Q: The target is the J domain of the chaperone protein DnaJ from Mycoplasma mobile, and the binder is an antibody Fv with a heavy chain (HC) and a light chain (LC). Residues are numbered straight along each chain, not by an antibody scheme.
Target sequence: DYYEILGLTKSASKDEIKKAYRTLAKTYHPDVNKETNAEEKFKEITEAYEILNDDVKREQYNQFG
Starting binder sequence: VH: QVQLVQSGAEVKKPGSSVKVSCKASGGTFRRSQISWVRQAPGQGLEWMGWITVVLGLANYAQKFQGRVIITADESSNTAYMELNSLKSEDTAVYYCAKTDPGEGNVPASPLDNGFNIWGQGTMVTVSS VL: DIVLTQTPLSLPVSLGDQASISCRSSQSLVDDDGDTDLHWYLQKPGQSPKLLIYKVSNRFSGVPDRFSGSGSGTDFTLKISRVEAEDLGVYFCSQGFDDPPVTFGAGTKLELK

Co-folded model of the target and the binder:
Amino acid sequence: DYYEILGLTKSASKDEIKKAYRTLAKTYHPDVNKETNAEEKFKEITEAYEILNDDVKREQYNQFG
Amino acid sequence: QVQLVQSGAEVKKPGSSVKVSCKASGGTFRRSQISWVRQAPGQGLEWMGWITVVLGLANYAQKFQGRVIITADESSNTAYMELNSLKSEDTAVYYCAKTDPGEGNVPASPLDNGFNIWGQGTMVTVSS
Amino acid sequence: DIVLTQTPLSLPVSLGDQASISCRSSQSLVDDDGDTDLHWYLQKPGQSPKLLIYKVSNRFSGVPDRFSGSGSGTDFTLKISRVEAEDLGVYFCSQGFDDPPVTFGAGTKLELK
């Protein structure tokens, strides 16, 4: 669930989605986080953001999953 | 009611390791970021790191990088902090902490909202 | 690293006094969204810290209105309009802005004269 990946609920505002992504990116970007699988997990974070930050894609995701 | 309950006090020798547990109840563990904060006797608070449970990824303060391992077990709603190569200066109370969003639909990050839920603390004493 | 400098480190008071505690950040804590991630905690003797104020001025649930926070950029203040006995303890400011993602001030001990 994309909302869970960002630590959000389905009622999150657009500003909350942006803030959640910026916080996770500062912490887990592969340039700064060297944990195993950081790159793979960061792709999951980025995918969740790309869907949820776009009003059309987010509406489609909420309807169809 | 959201709660964090930690494992009991430990007495350790220098050079050994300690693993403290932090069991969460009453909330959504999977969406949590669980932090570890320590406090040496008579001193201030020192953030050690956190884990983002859904990602299985930890982030560590530079000072502790290489000595601390933070993990989470979703099946038991429990986070763990392991500190290796203990020295006398590691004597401290170790807290786990998180942000609980409550019943609202506003997400909570410890960066944005601070830590509103704290475990009771675990005293770790390192002495010869 | 972001350094938070609290002053004073010890603040002796009489009950009923006003109290003012300063927290100064080595860098601006204002993010790109205009939020300022500066928080205040109280730790009473023998207890875990408790959140008082988040994002400079927002009182956490159950915190009395005699507590107020203010400030901007790098300079922040916690005020207690009338100190009560349950307010005694150590106050910490903390930041949640950037790497490391959390740091704390050294604390200010509010204690009786």
What is this target, and what does the binder hold?

A: J domains are small helical domains that stimulate the ATPase activity of Hsp70 chaperones. The site here spans helices and the loops beside them. It has an acidic spot at target Glu4, a basic stretch at target Lys19, Arg22 and Lys26, and a mixed surface around target Tyr28, Ala38, Lys41 and Ile45.

In the starting design, HC Arg30 pairs with target Glu4. In CDR-H2, HC Trp50, Thr52, Leu55 and Leu57 gather around target Tyr28. CDR-H3 reaches target Leu8, Ser11, Glu16, Lys19 and Thr23, while LC aspartates face the basic stretch.

Every structure and every ranking below is a model's computed opinion of the interface, not a laboratory measurement.

Q: The first step combines HC L55I + HC A58G, both in CDR-H2, with HC P107K in CDR-H3. How does it compare with the parent sequence?

A: It is predicted to be neutral, so the parent sequence stays. HC Ile55 keeps Leu55's contacts with target Tyr28, Lys41 and Ile45, and HC Gly58 keeps the backbone hydrogen bond to target Asn33. HC Pro107 had touched target Leu8 and Glu16; Lys107 only grazes Glu16. The likely reason for the small effect is that leucine and isoleucine are similar in size and greasiness, while position 58 works through its backbone.

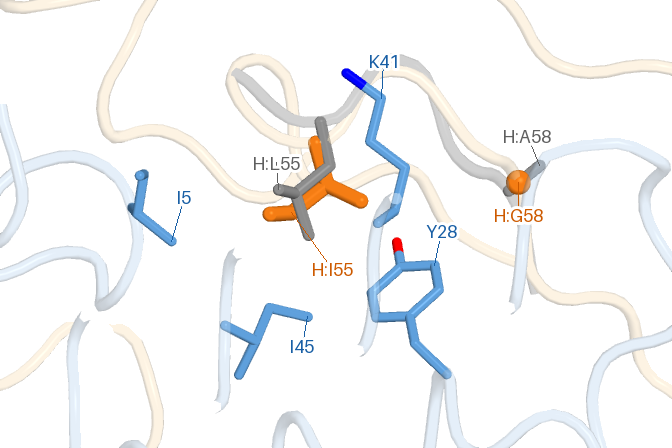
HC L55I and A58G near target Ile5, Tyr28, Lys41 and Ile45, with the old side chains in gray, the new ones in orange and the target's residues in blue. Only one of the repeated predictions is pictured each time, with dashes for its possible hydrogen bonds; the text goes by what most predictions agree on, which may be fewer bonds.

Q: Next is HC V54S in CDR-H2, with HC V106I + HC P107L in CDR-H3. What happens?

A: Computed binding hardly moves, and the parent sequence is kept. HC Val54 rests against target Glu4 and Ile5; Ser54 instead hydrogen-bonds to the backbone of Glu4. HC Ile106 stays as marginal as Val106, and Leu107 loses most of Pro107's contact with Leu8 and Glu16. One polar contact may roughly offset the nonpolar contact given up, though the three swaps can't be separated.

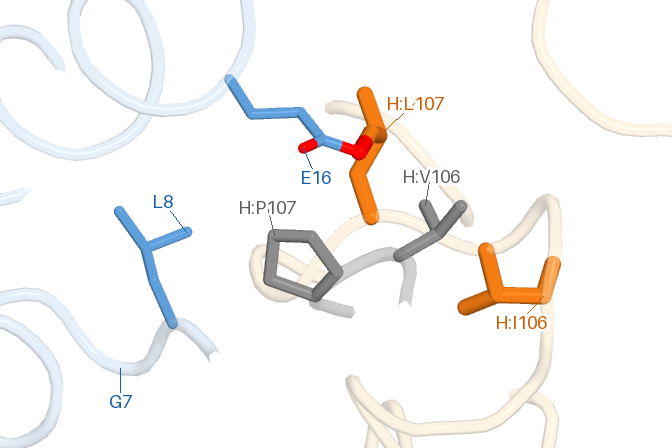
HC P107L and V106I beside target Gly7, Leu8 and Glu16.

Q: The next step is a single swap in CDR-H3, HC A108G. Does removing one methyl group matter?

A: It outperforms the parent sequence in silico and replaces it. Because the swap is alone, the gain belongs to it. The contacts don't explain it, however: HC Ala108 has no steady target contact, and Gly108 only comes lightly near target Gly7 and Leu8.

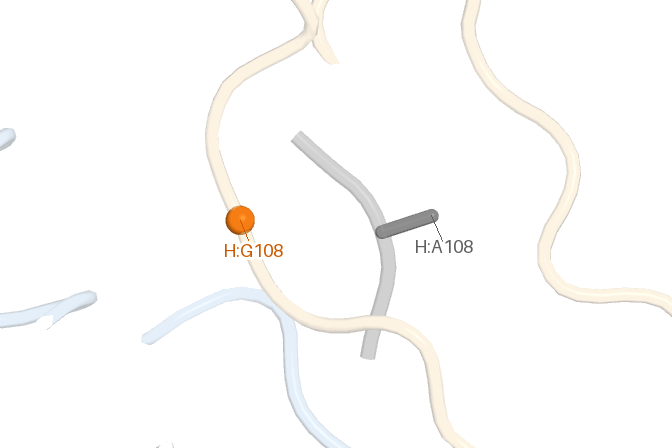
HC A108G, with the old binder laid onto the new pose and no target residue close enough to be drawn.

Q: With Gly108 in place, the next step is HC G102S + HC E103S in CDR-H3 and LC D99V in CDR-L3. What is the verdict?

A: It ranks level with the parent sequence, which is retained. HC positions 102 and 103 have no steady target contact before or after. LC Asp99 lies against target Lys26, and Val99 still does. The acid's charge seems to count for little here, perhaps because its contact with the lysine survives as valine.

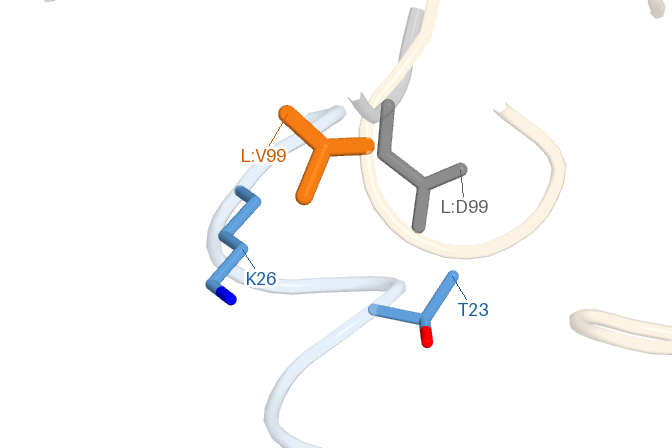
LC D99V beside target Thr23 and Lys26.

Q: Now come HC P110V + HC L111F in CDR-H3 and LC D33T in CDR-L1. Which way does the score go?

A: The combination is superior by the score and becomes the parent sequence. HC Val110 gains a backbone-to-backbone hydrogen bond with target Gly7 where Pro110 had no steady contact. HC Leu111 was also idle in the parent, whereas Phe111 lies against target Ala20, Thr23 and Leu24. LC Asp33 gives up its salt bridge with target Arg22, and Thr33 touches Asp15 instead. New nonpolar contact in CDR-H3 may outweigh that lost charge pair, but no single swap can claim the gain.

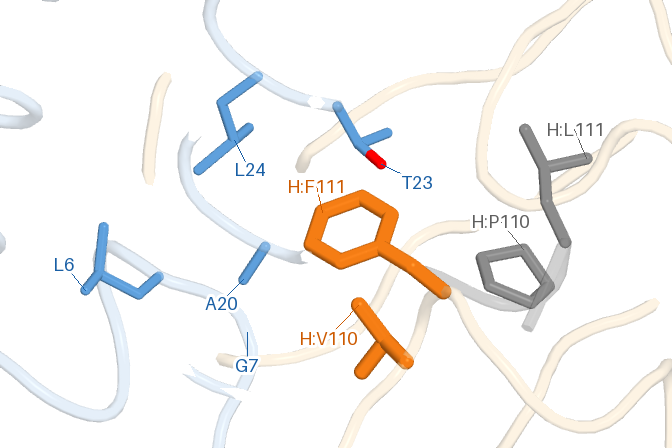
HC L111F and P110V near target Leu6, Gly7, Ala20, Thr23 and Leu24, with the old binder laid onto the new pose.

Q: The next step turns to CDR-H1 with HC R30S + HC R31K, and again includes LC D99V. How does it fare?

A: It ranks far worse, so the parent sequence stands. HC Arg30 forms a salt bridge with target Glu4; Ser30 manages only a hydrogen bond. HC Lys31 still touches Glu4 but loses Arg31's contact with Gly7. LC Val99 also loses a salt bridge with Lys26. Loss of opposite-charge pairing is a plausible cause. LC D99V was neutral in an earlier set, which casts some suspicion on the CDR-H1 swaps without proving it.

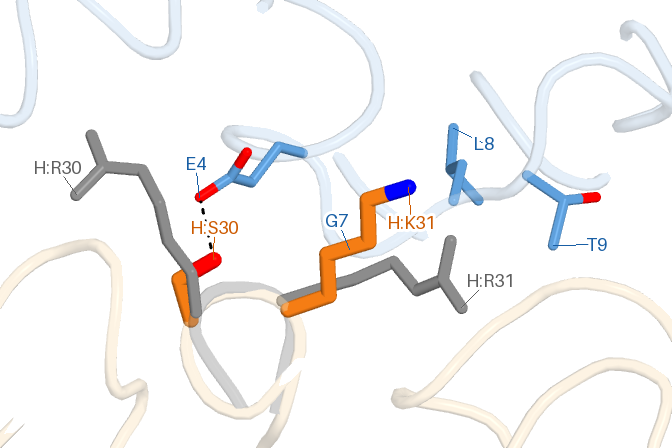
HC R31K and R30S near target Glu4, Gly7, Leu8 and Thr9.

Q: Back in CDR-H3, the swaps are HC F111M + HC D112Y, joined by LC D98S in CDR-L3. What does the model say?

A: The set is predicted to be beneficial and is carried forward. HC Met111 keeps Phe111's contacts with target Ala20, Thr23 and Leu24. HC Asp112 had a salt bridge with Lys19; Tyr112 still lies against that lysine and adds a side-chain hydrogen bond to the backbone of Glu16. LC Ser98 gives up Asp98's salt bridge with Arg22. The site may tolerate fewer acids here because other LC aspartates still face Lys19.

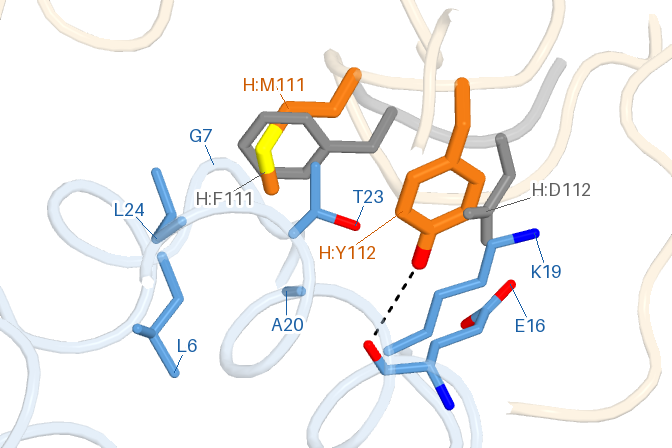
HC F111M and D112Y near target Leu6, Gly7, Glu16, Lys19, Ala20, Thr23 and Leu24.

Q: CDR-H2 is next, with HC W50Y + HC L57D, plus LC D37T in CDR-L1. Does the design hold up?

A: No, it heavily underperforms in silico, and the parent sequence remains. There, HC Trp50 hydrogen-bonds to target Tyr28 and touches Thr27, HC Leu57 covers Tyr28, Glu35, Ala38 and Lys41, and LC Asp37 pairs with Lys19. The variant's placement is too uncertain for its contacts to be read. A charged Asp57 in place of a greasy leucine is a reasonable suspect, but the swaps are not separated.

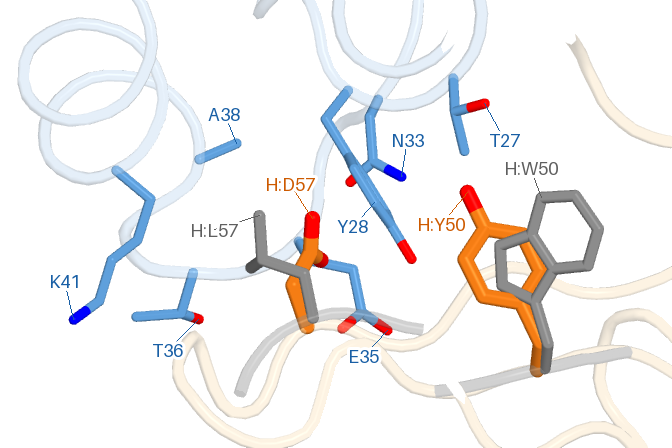
HC L57D and W50Y, laid onto the earlier design's pose, near target Thr27, Tyr28, Asn33, Glu35, Thr36, Ala38 and Lys41.

Q: The same two heavy-chain positions change differently in HC W50L + HC L57M, together with LC F97I in CDR-L3. Is this gentler chemistry accepted?

A: Computed binding goes down sharply, and the parent sequence is unchanged. HC Leu50 has no hydrogen bond to target Tyr28 and only a slight touch there. HC Met57 keeps the backbone hydrogen bond to Tyr28 and most of Leu57's contacts, losing Glu35. LC position 97 stays marginal. Losing tryptophan's large, aromatic, hydrogen-bonding side chain probably hurts, though the companions share the blame.

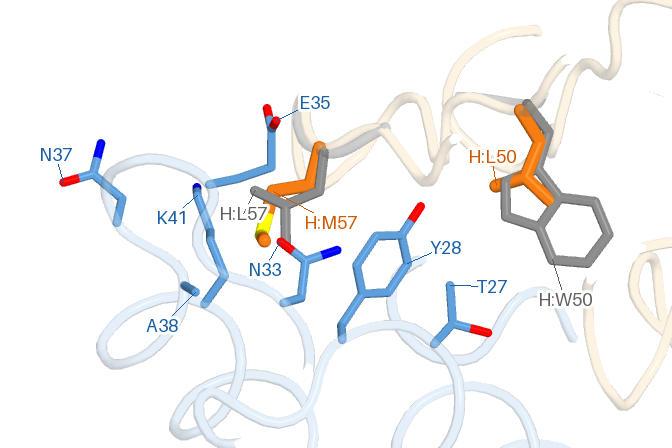
HC L57M and W50L near target Thr27, Tyr28, Asn33, Glu35, Asn37, Ala38 and Lys41.

Q: Next are HC L55V in CDR-H2, HC P101W in CDR-H3 and LC D31A in CDR-L1. What is the result?

A: This trio is strongly deleterious by prediction and is not kept. HC Val55 retains target Ile45 but loses Tyr28 and Lys41. LC Ala31 drops Asp31's salt bridge with Lys19. HC Trp101 does gain contacts with Leu6, Gly7 and Leu24 and a side-chain hydrogen bond to the backbone of Glu4, yet backbone hydrogen bonds from HC 108 and 110 to Thr9 and Gly7 vanish. New contacts evidently don't guarantee a good ranking; valine's shorter side chain and the missing acid may both contribute.

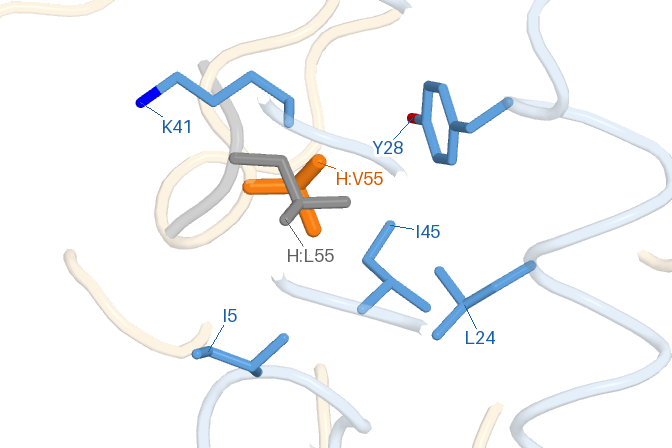
HC L55V near target Ile5, Leu24, Tyr28, Lys41 and Ile45.

Q: CDR-H3 returns with HC G108V + HC Y112F. How do these two rank?

A: They rank better together and form the new parent sequence. HC Val108 keeps Gly108's backbone-to-backbone hydrogen bond with target Thr9 and adds contact with Ala12 and Glu16. HC Phe112 loses Tyr112's hydrogen bond to the backbone of Glu16 but now reaches Ala20 and Thr23 as well as Lys19. Extra nonpolar contact is the likely benefit, with credit shared between the two.

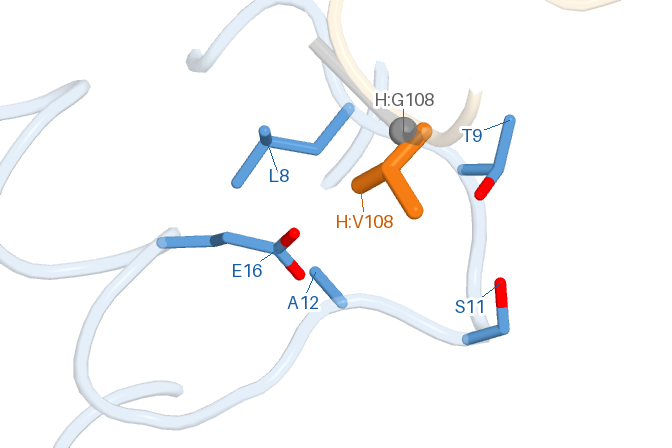
HC G108V near target Leu8, Thr9, Ser11, Ala12 and Glu16.

Q: The following step pairs HC A58N in CDR-H2 with LC D99Q in CDR-L3. Is it accepted?

A: It is far inferior by the score, so the parent sequence stays. HC Asn58 keeps the backbone hydrogen bond to target Asn33 but loses the one to Glu35. LC Gln99 is uncharged and forfeits Asp99's salt bridge with Lys26, though neighboring LC Asp32 picks one up. Contacts also fade at HC Arg31, Leu55 and Pro101. The bulkier Asn58 may disturb a tight spot, but that is only a possibility.

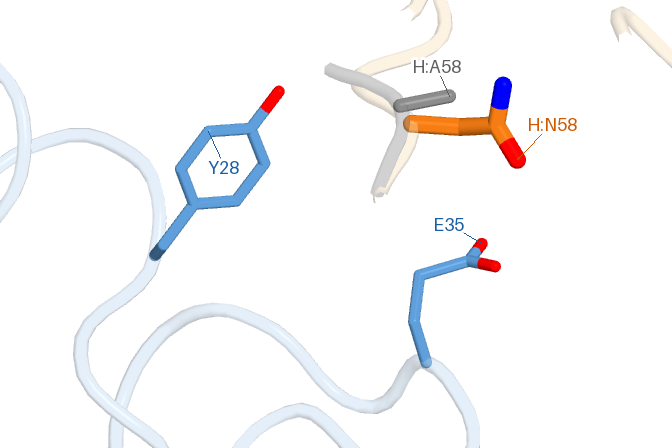
HC A58N near target Tyr28 and Glu35.

Q: Then HC V108N is tried alone in CDR-H3. Does a polar side chain suit this position?

A: It is predicted to be neutral, and the parent sequence is retained. HC Asn108 preserves the backbone bond to target Thr9 and the contacts with Ala12 and Glu16, then adds hydrogen bonds to Thr9 and Glu16 and contact with Ser11. Those polar gains may be balanced by the loss of valine's greasy surface.

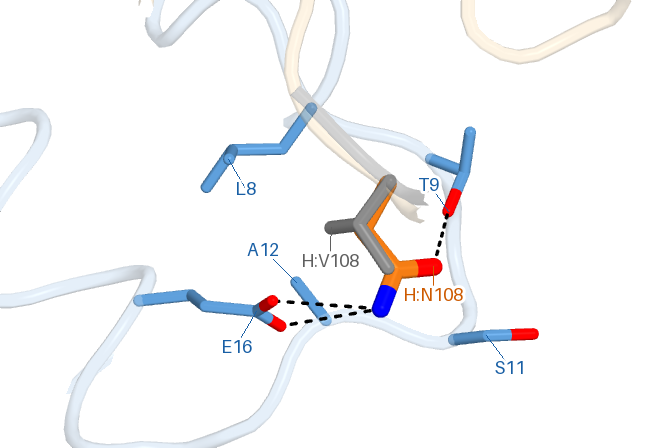
HC V108N near target Leu8, Thr9, Ser11, Ala12 and Glu16.

Q: Next is HC S109D in CDR-H3 with LC D37R in CDR-L1, which reverses a charge. What follows?

A: The pair ranks far worse and is dropped. LC Asp37 has a salt bridge with target Lys19; Arg37 carries the same charge as that lysine and merely grazes Thr23. HC Asp109 comes only lightly near Lys19. The salt bridge from HC Arg31 to Asp1 also disappears. Charge repulsion at LC 37 is a likely contributor, not an isolated cause.

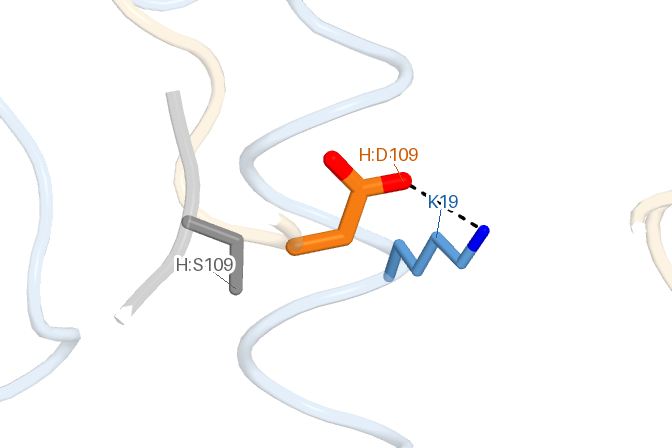
HC S109D near target Lys19, with the old binder laid onto the new pose.

Q: The next step is HC I51T + HC L57F in CDR-H2, with LC D31P in CDR-L1. How does the model judge it?

A: Its judgment is strongly unfavorable, and the parent sequence survives. HC Leu57 covers target Tyr28, Ala38 and Lys41, and LC Asp31 pairs with Lys19; HC Ile51 contributes little directly. The variant has no reliable placement, so new contacts can't be described. Proline cannot supply Asp31's charge, and Phe57 may be too large, but the set doesn't show which matters most.

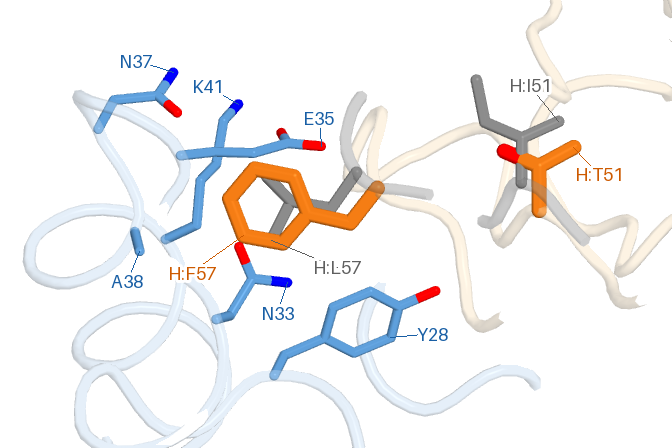
HC L57F and I51T near target Tyr28, Asn33, Glu35, Asn37, Ala38 and Lys41.

Q: Next, HC L55F + HC A58R put two larger side chains into CDR-H2. Do they fit?

A: Apparently not: the step is predicted to be severely deleterious, leaving the parent sequence in place. HC Leu55 sits against target Tyr28, Lys41 and Ile45, and Ala58 makes backbone hydrogen bonds to Asn33 and Glu35. The model cannot place the variant dependably. Added bulk is the simplest suspicion, shared between both positions.

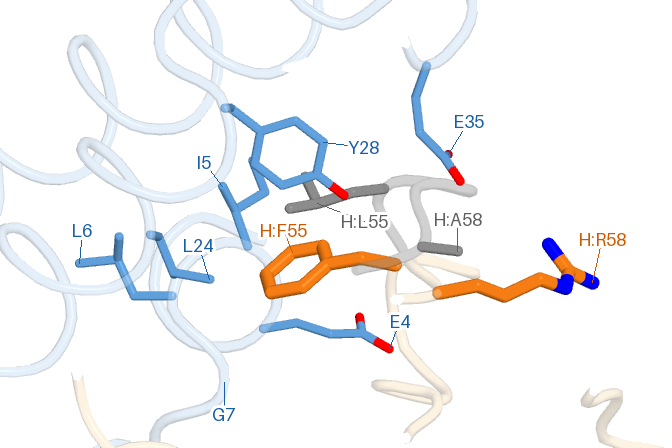
HC L55F and A58R near target Glu4, Ile5, Leu6, Gly7, Leu24, Tyr28 and Glu35.

Q: Which sequence is the overall best, and how does it differ from the start?

A: It is the parent sequence formed by HC G108V + HC Y112F, and it ranks far better than the start. Its net changes are HC A108V, P110V, L111M and D112F, plus LC D33T and D98S.
Final binder sequence: VH: QVQLVQSGAEVKKPGSSVKVSCKASGGTFRRSQISWVRQAPGQGLEWMGWITVVLGLANYAQKFQGRVIITADESSNTAYMELNSLKSEDTAVYYCAKTDPGEGNVPVSVMFNGFNIWGQGTMVTVSS VL: DIVLTQTPLSLPVSLGDQASISCRSSQSLVDDTGDTDLHWYLQKPGQSPKLLIYKVSNRFSGVPDRFSGSGSGTDFTLKISRVEAEDLGVYFCSQGFSDPPVTFGAGTKLELK

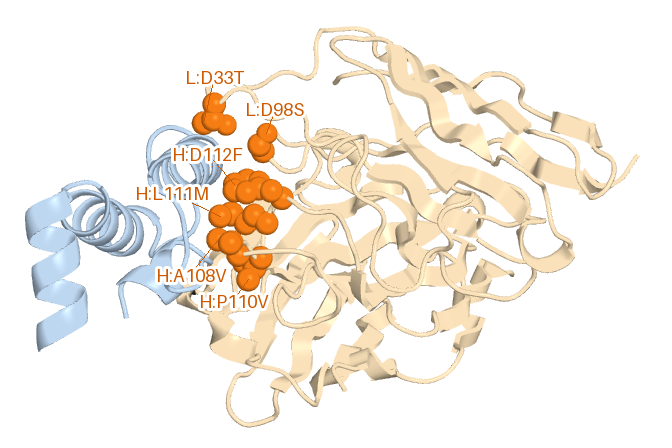
The whole final complex, with the target in pale blue, the binder in pale orange and the side chains that differ from the start as orange spheres.

Q: What does this target want from a binder?

A: The predictions favor three zones. In CDR-H1, arginines at HC 30 and 31 suit acidic target Glu4 and Asp1; weakening both coincided with a large loss, although LC D99V came along.

In CDR-H2, they favor keeping Trp50, a leucine-sized side chain at 55, Leu57 and a small residue at 58. Isoleucine at 55 and glycine at 58 were tolerated, while every set with valine or phenylalanine at 55, asparagine or arginine at 58, or any change at 50 or 57 fell far behind. All those swaps had company, so the blame stays provisional.

In CDR-H3, the favored pattern is nonpolar: Val110 by target Gly7, Met111 by Ala20 and Leu24, and Phe112 across Lys19, Ala20 and Thr23. Position 108 is more permissive, since valine and asparagine rank alike.

On the light chain, acids at 31 and 37 suit target Lys19, and the sets that removed them ranked far worse. Asp99 is less clear: valine there was neutral once, but both later sets that replaced it failed. Not every acid is needed, as Thr33 and Ser98 belong to sets that ranked better. The things to avoid, on these predictions, are a positive charge facing Lys19, extra bulk or charge in the CDR-H2 contact with Tyr28, and the assumption that more contacts always mean a better design.